Designing a nanobody against an ACT domain-containing protein

How does a binder grip a surface where a helix runs beside the exposed edge of a β-strand? The strand offers backbone groups that need hydrogen-bonding partners, while the helix mixes small nonpolar side chains with charged ones. This is the problem posed by our target, an ACT domain-containing protein from Xanthobacteraceae. Every structure here is predicted, and every binding outcome is inferred from those predictions, with nothing measured.

Target sequence: MAYRLRLEVHGVEAAIRALDLLHRLDVAMLELETARRDDGFLVHLSYEATGQDAARHIAVRIGQIVGVKTVELVPFPPRDDALPPAAAPTAALSARC

Starting nanobody, 121 residues: QVQLQESGGGLVQPGGSLRLSCAASGRLSRSDNMSWFRQAPGKEREFVAVASRGNKYLFYADSVQGRFTVSRDDAKNTVYLQMNSLKPEDTAVYYCAIVRDILGPERPDYWGQGTQVTVSA

Co-folded model of the target and the binder:
């Protein structure tokens, strides 16, 4: 299953260390997004885990990295829209709007 | 000793929202996490959400992920649960609890009395 974290970090080196941790744990990273903020960076990090217990263990390990301020599990995929999900997004979904 | 007082429960239609609060009286340690559990009729009590001190860790059960938001005001020793997009299966008594280990299943040391949330058409 895929899980997504919202991280607030002091500097980009914490994001680098989080990726290194996933690599050492043989955890498949799916997505990394970063945005600069006034007091550091906002990072969204998505990864695969066998269940929410495993995902939370990984999240706590990331939270122990120097420079990580907060760790929140967030939805992946991020939307719970009314329309049924498509297997692979294509122009066909847009044409039906 | 720690006492927990929940509030904010009620009756709501599907798709509606409620905000629960739980204030702790007494002193919490730095390792005490404030959490929400719920128990539907005829079912076991189940984990809903947990917030560590300073909101450093915010975790949710898969069944509520994306619909519920937990947060904590350490100055007031209060945890909140914002419940959006409510479904009939969210109907339960919601309990505030103190949990020392944010990972895995652990018996909480303290429970509140609970507040009823009912989601029905």

Residues are numbered sequentially along each chain, not by an antibody scheme. In the starting model, the backbone of the binder's CDR2 pairs with target Val71 and Leu73, while binder Tyr57 and Phe59 reach toward the helix. Binder Leu103, in CDR3, also meets the helix, and framework residues Tyr60, Asp62 and Gln65 add polar contacts. This design is the current lead as we begin. All mutations are in the binder.

1. Q: What is the call on Y57F/L58S: keep, cut or indifferent? A: Cut; predicted binding worsens. Binder Phe57 still rests against target Val60, Gly63 and Val71, but lacks the hydroxyl with which tyrosine hydrogen-bonds to the Val60 backbone. Binder Ser58 preserves the strand pairing and the contact with target Glu72, though with a much smaller side chain. Either mutation could be responsible.

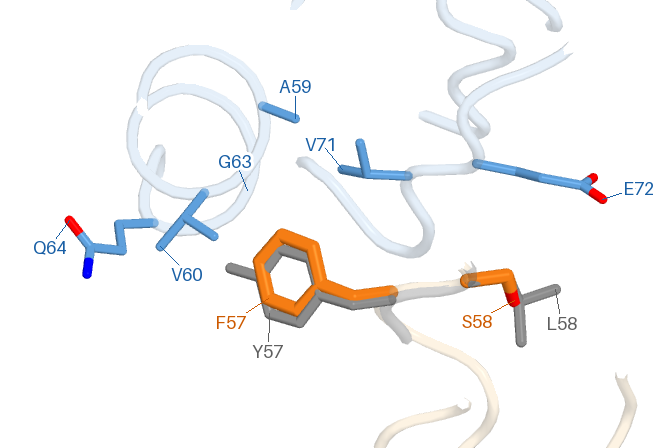
Y57F/L58S near target Val60, Gly63, Val71 and Glu72, with old side chains in gray, new ones in orange and target residues in blue. Here and below, any dashes link polar atoms that lie close in one sampled model; the text goes by what most predictions agree on, which may be fewer bonds.

2. Q: Is Y57L tolerated without loss of affinity? A: No, predicted affinity falls sharply, and no reliable bound arrangement emerges. Binder Tyr57 lies over target Gly63, between Val60 and Val71. Glycine has no side chain and leaves a shallow surface, which a flat ring probably covers better than a short, branched leucine.

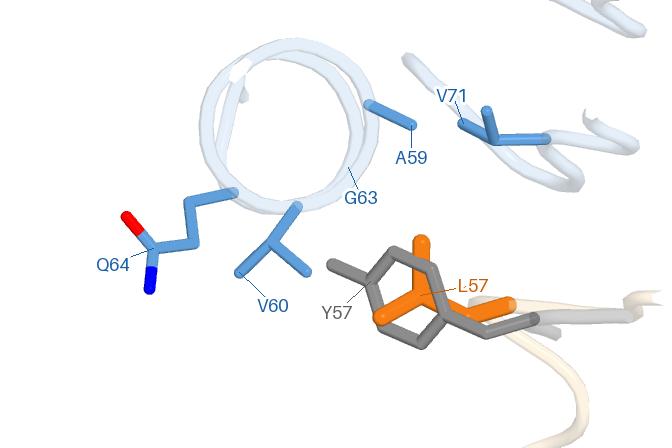
Y57L beside target Val60, Gly63 and Val71.

3. Q: Is N55R/Y57L/L58I/I102L worth making? A: Probably not; binding is predicted to fall steeply, with no convincing complex. In the current lead, binder Asn55 only grazes target Thr70, Ile102 only grazes target Val60, and Leu58 pairs with the strand. Y57L is already very damaging alone, so we learn little about the other mutations.

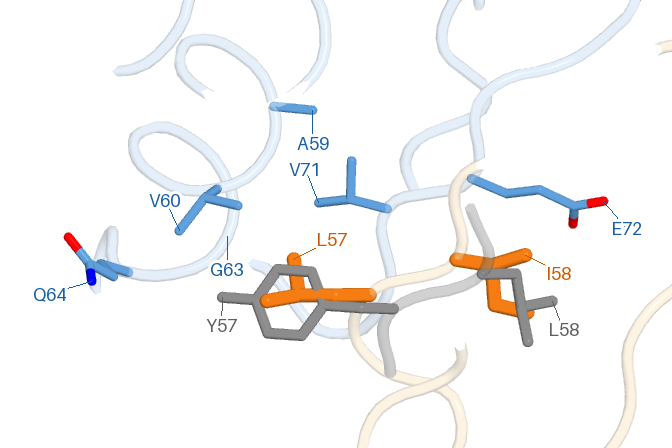
The Y57L/L58I part of the candidate, with target Val60, Gly63, Val71 and Glu72.

4. Q: Should we keep or cut Y57A/L58V? A: Cut; predicted binding is far worse, and the binder finds no dependable placement. Alanine at binder position 57 removes nearly all the surface that meets target Val60, Gly63 and Val71, while valine shortens the side chain beside target Glu72. Losing the ring is a plausible cause, though this candidate does not separate the mutations.

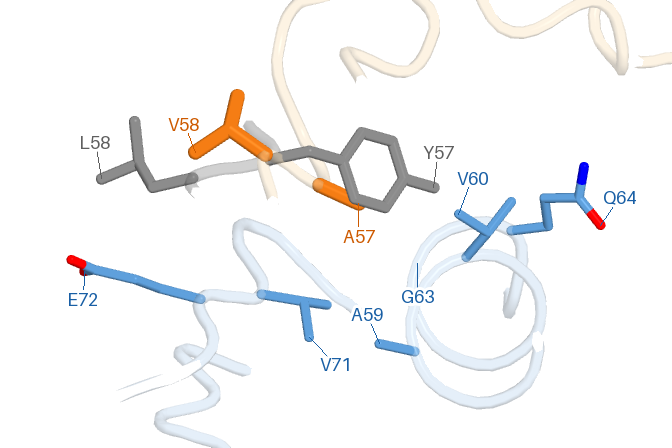
Y57A/L58V near target Val60, Gly63, Val71 and Glu72.

5. Q: Is L58V tolerated on its own? A: No, some predicted affinity is lost. Binder Val58 retains the backbone hydrogen bonds to target Val71 and Leu73 and still touches Glu72, so the contacts offer no clear explanation. Leucine's longer reach may cover the glutamate's carbon chain better. Because the complex survives here, the larger drop in candidate 4 probably involves Y57A.

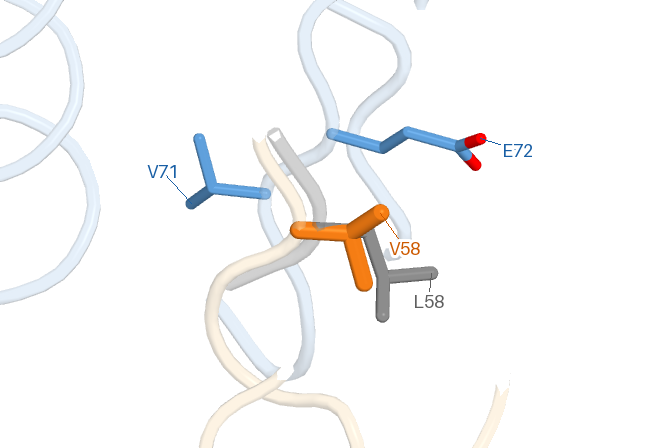
L58V beside target Val71 and Glu72.

6. Q: Would L103E/G104Y in CDR3 be worthwhile? A: Probably, yes; a gain in binding is predicted. Binder Leu103 simply leans against target Arg56, His57 and Val60. Glu103 stays against His57 and Val60, adds a hydrogen bond to His57, and bonds to Arg56 through its own backbone. Binder Tyr104 reaches target Asp53, where glycine had no steady contact, and binder Glu106 gains a salt bridge to target Arg56. An acidic loop plausibly suits this basic stretch of helix, although the credit belongs to the pair. This candidate becomes the current lead.

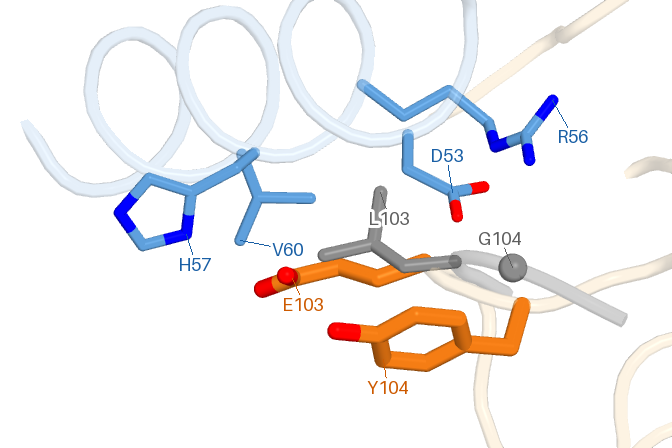
L103E/G104Y facing target Asp53, Arg56, His57 and Val60.

7. Q: What is the verdict on F59G? A: Cut; modelled binding worsens greatly, leaving no trustworthy complex. Binder Phe59 sits among Arg56, Ala59 and Val60 of the target helix and Leu73 of the strand. Glycine removes the ring that bridges these elements, presumably leaving a nonpolar gap and a looser backbone.

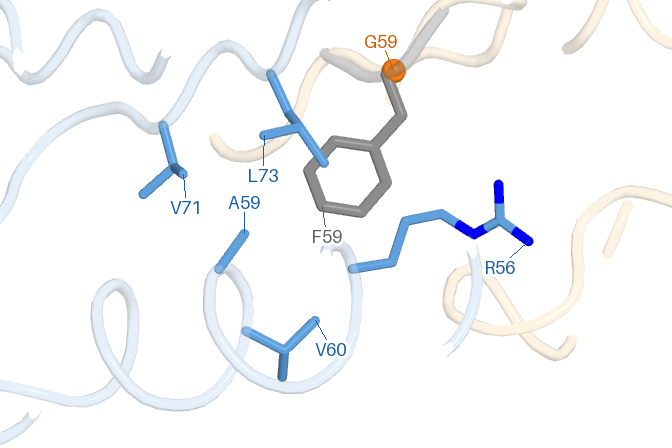
F59G among target Arg56, Ala59, Val60 and Leu73.

8. Q: Can the binder take N55D without losing affinity? A: Yes, predicted affinity is about unchanged. Either residue at binder position 55 only brushes target Thr70, so the new charge has little to act on. The hydrogen bond from binder Tyr60 to target Glu72 disappears at no evident cost. With nothing gained, the current lead keeps Asn55.

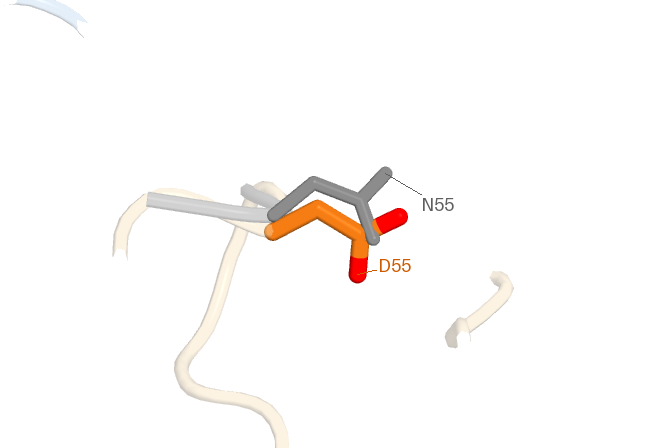
N55D, with no target residue close enough to be drawn.

9. Q: Is L58G worth a try? A: Probably not; a large fall in binding is predicted, and the model cannot settle on a complex. Binder Leu58 bonds to target Val71 and Leu73 through its backbone, which glycine could do in principle. But glycine is flexible, forms strands poorly and has no side chain to lay against target Glu72. Serine and valine both preserve the pairing, suggesting that a side chain helps hold this segment in shape.

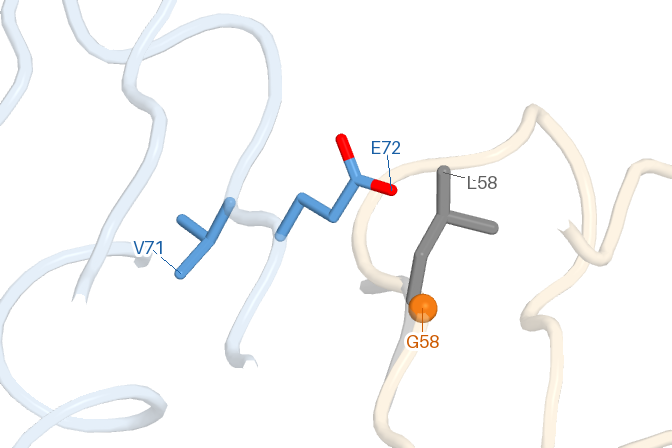
L58G next to target Val71 and Glu72.

10. Q: Do we keep or cut N55S/K56L/F59I/E103Q? A: Cut; predicted binding is much weaker, with no credible docking. Binder Leu56 cannot reproduce lysine's side-chain hydrogen bond to the backbone of target Gly63. Binder Ile59 gives up the ring between helix and strand, and Gln103 removes the charge near target His57. Position 55 is peripheral, but the blame cannot be assigned to any one mutation.

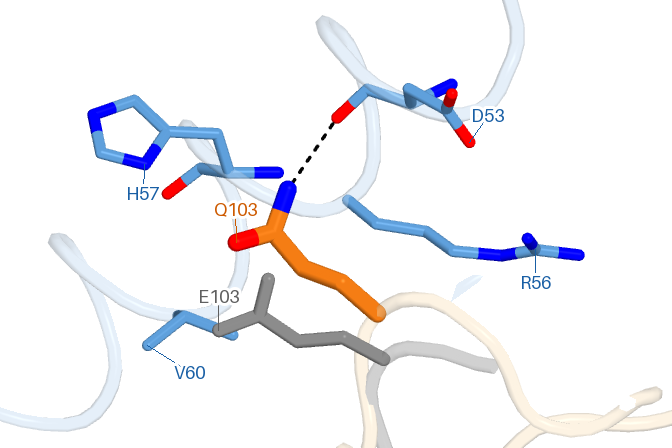
The E103Q part of the candidate, with target Asp53, Arg56, His57 and Val60.

11. Q: Is Y57F/L58M/F59N/P105L tolerated? A: No, much of the predicted affinity is lost, along with any well-defined complex. Putting polar Asn59 of the binder against target Ala59 and Val60 is a likely liability. However, the candidate also alters both preceding CDR2 residues and replaces binder Pro105, which rests on target Arg56, so the cause remains uncertain.

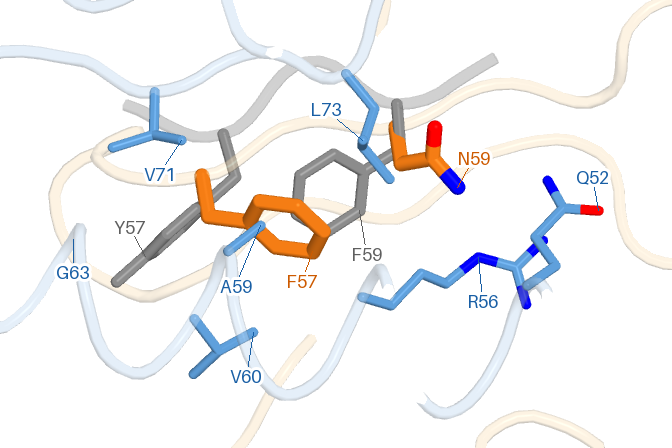
The Y57F/F59N part of the candidate, with target Arg56, Ala59, Val60, Gly63, Val71 and Leu73.

12. Q: How about E103W/Y104H? A: Probably not worth it; binding is predicted to drop heavily, and the binder's position becomes uncertain. Tryptophan replaces binder Glu103, the hydrogen-bonding partner of target His57, with a large uncharged ring system. Histidine shortens binder residue 104, which meets target Asp53. Crowding at the helix is possible, but neither mutation is isolated.

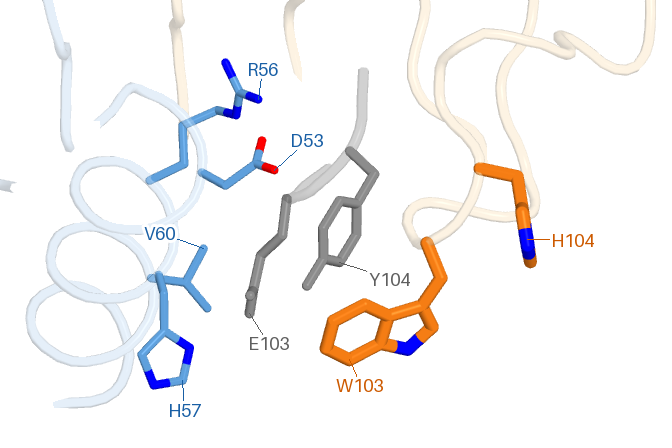
E103W/Y104H near target Asp53, Arg56, His57 and Val60.

13. Q: What is the call on E103F alone? A: Cut; predicted binding worsens severely, and no reliable complex forms in the model. Phenylalanine lacks the carboxylate that binder Glu103 presents to target His57. Yet the starting design docks with nonpolar leucine here, so lost polarity may not be the whole story. A bulky, rigid ring probably fits badly against target His57 and Val60, which would also suit the result with tryptophan.

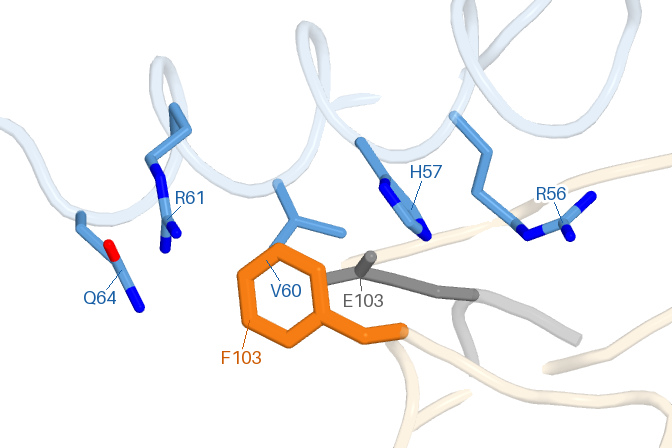
E103F beside target Arg56, His57, Val60 and Arg61.

14. Q: Is F59Y tolerated without loss of affinity? A: No, the predicted loss is large, and no convincing binding mode remains. Only a hydroxyl is added to the binder's ring, which is surrounded by target Arg56, Ala59, Val60 and Leu73. That group may lack either room or a hydrogen-bonding partner. Together with F59G, this suggests a site closely matched to phenylalanine.

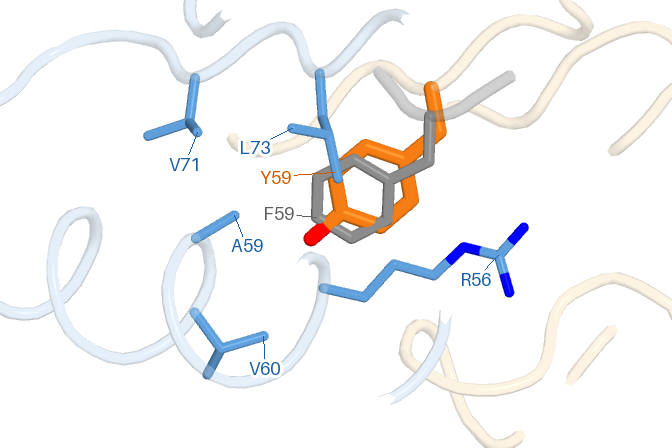
F59Y among target Arg56, Ala59, Val60, Val71 and Leu73.

15. Q: Is K56R worth making? A: Probably, yes; stronger binding is predicted. The side chain of binder Lys56 hydrogen-bonds to the backbone of target Gly63. Arginine extends this to the backbones of target Val68 and Lys69, lies against Lys69, and preserves the main-chain pairing with Val71. Its broad guanidinium group seems well suited to the cluster of carbonyls where the helix gives way to loop and strand. The gain comes even though binder Tyr57 loses both its hydrogen bond and its packing with target Val60. The current lead now carries K56R.

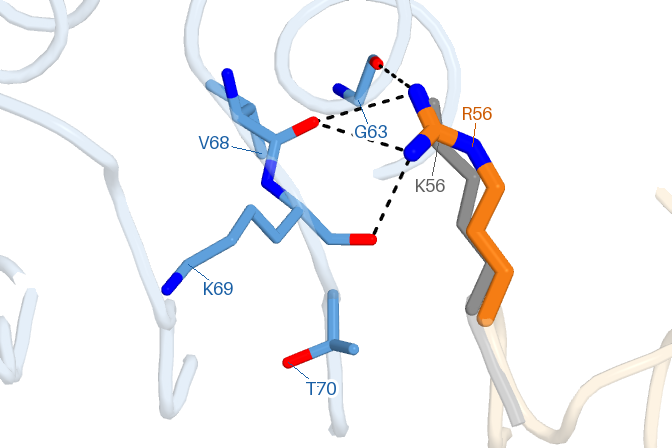
K56R with target Gly63, Val68, Lys69 and Thr70.

16. Q: Keep, cut or indifferent on R56Y/F59W/E103S/Y104R? A: Cut; computed binding is far worse, with no dependable complex. Binder Tyr56 cannot match arginine's spread of hydrogen bonds, and Trp59 enlarges a ring at a site that already rejects tyrosine. Binder Ser103 and Arg104 replace residues that now both touch target His57, and make the loop more positive beside a basic helix. Any of these could contribute.

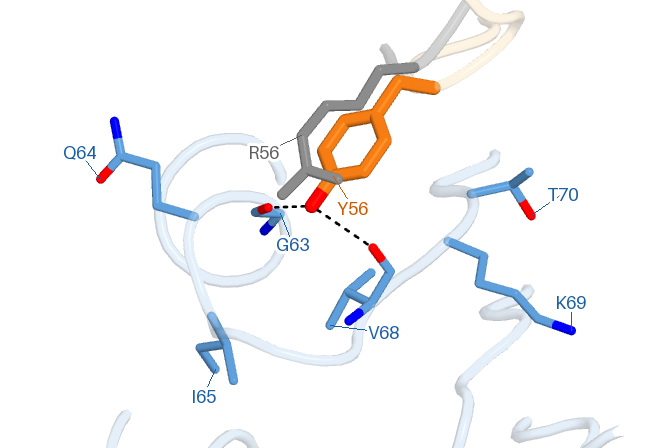
The R56Y part of the candidate, with target Gly63, Val68, Lys69 and Thr70.

17. Q: Is R30S/R53P/Y57F/R107K tolerated? A: Yes, and predicted affinity even improves. Binder Phe57 covers target Gly63 and Val71 just as tyrosine does, and the hydroxyl's bond to target Val60 has already gone with K56R, so removing it probably costs little. Binder positions 30, 53 and 107 have no steady target contact before or after. The contacts at the mutated sites thus leave the gain unexplained; reduced positive charge or altered loop shape might contribute. All four mutations pass into the current lead.

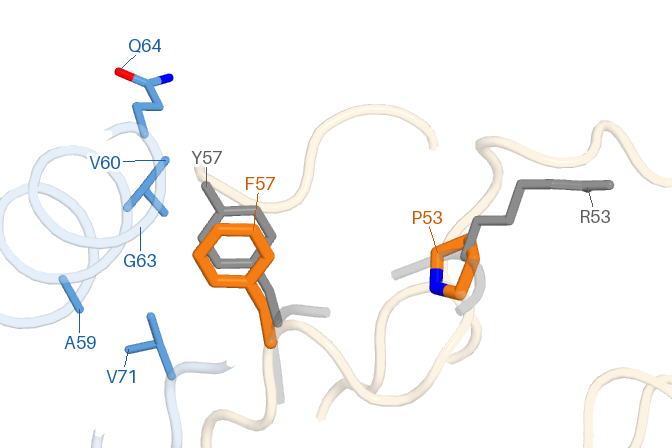
The R53P/Y57F part of the candidate, with target Val60, Gly63 and Val71.

18. Q: Would R56L/L58F/F59Y/E103R pay off? A: Probably not; binding is predicted to fall sharply, and the binder has no clear placement. Binder Leu56 forfeits the side-chain bonds to the backbones of target Gly63 and Val68, and Phe58 adds bulk beside target Glu72. Binder Arg103 reverses a charge that, in the current lead, forms a salt bridge with target Arg61. F59Y is very damaging even alone, so the other mutations cannot be judged separately.

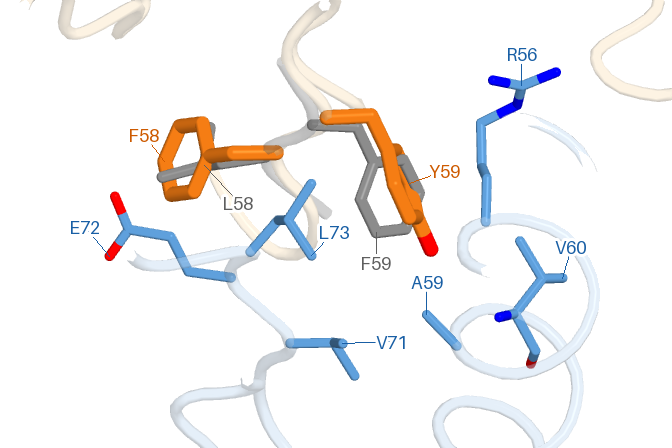
The L58F/F59Y part of the candidate, with target Arg56, Ala59, Val60, Val71, Glu72 and Leu73.

The best design overall is candidate 17, which differs from the start by R30S/R53P/K56R/Y57F/L103E/G104Y/R107K. It is predicted to bind far better than the starting nanobody, and its interface is modelled with confidence.

Final sequence: QVQLQESGGGLVQPGGSLRLSCAASGRLSSSDNMSWFRQAPGKEREFVAVASPGNRFLFYADSVQGRFTVSRDDAKNTVYLQMNSLKPEDTAVYYCAIVRDIEYPEKPDYWGQGTQVTVSA

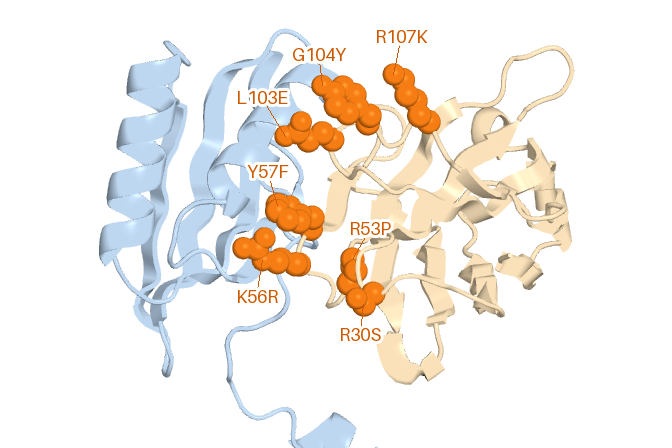
The whole final complex, with the target in pale blue, the binder in pale orange and side chains that differ from the start as orange spheres.

What does this target want? Along its strand, the predictions favor backbone pairing with target Val71 and Leu73, with leucine at binder position 58 beside target Glu72. They favor arginine at binder position 56 to reach the backbones of target Gly63 and Val68, a flat ring at 57 over target Gly63 and Val71, and specifically phenylalanine at 59 against target Ala59 and Val60. Binder Tyr60, Asp62 and Gln65 extend the modelled interface to target Glu72, Tyr3, Gln52 and Leu73, though none is tested by mutation.

Along the helix, the predictions favor an acidic CDR3, with binder Glu103 and its neighbor Tyr104 at target His57, and salt bridges from binder Glu103 to target Arg61 and binder Glu106 to target Arg56. They argue against trading the ring at binder position 57 for an aliphatic side chain, shrinking 58, removing the ring or adding a hydroxyl at 59, and placing a bulky aromatic residue at 103.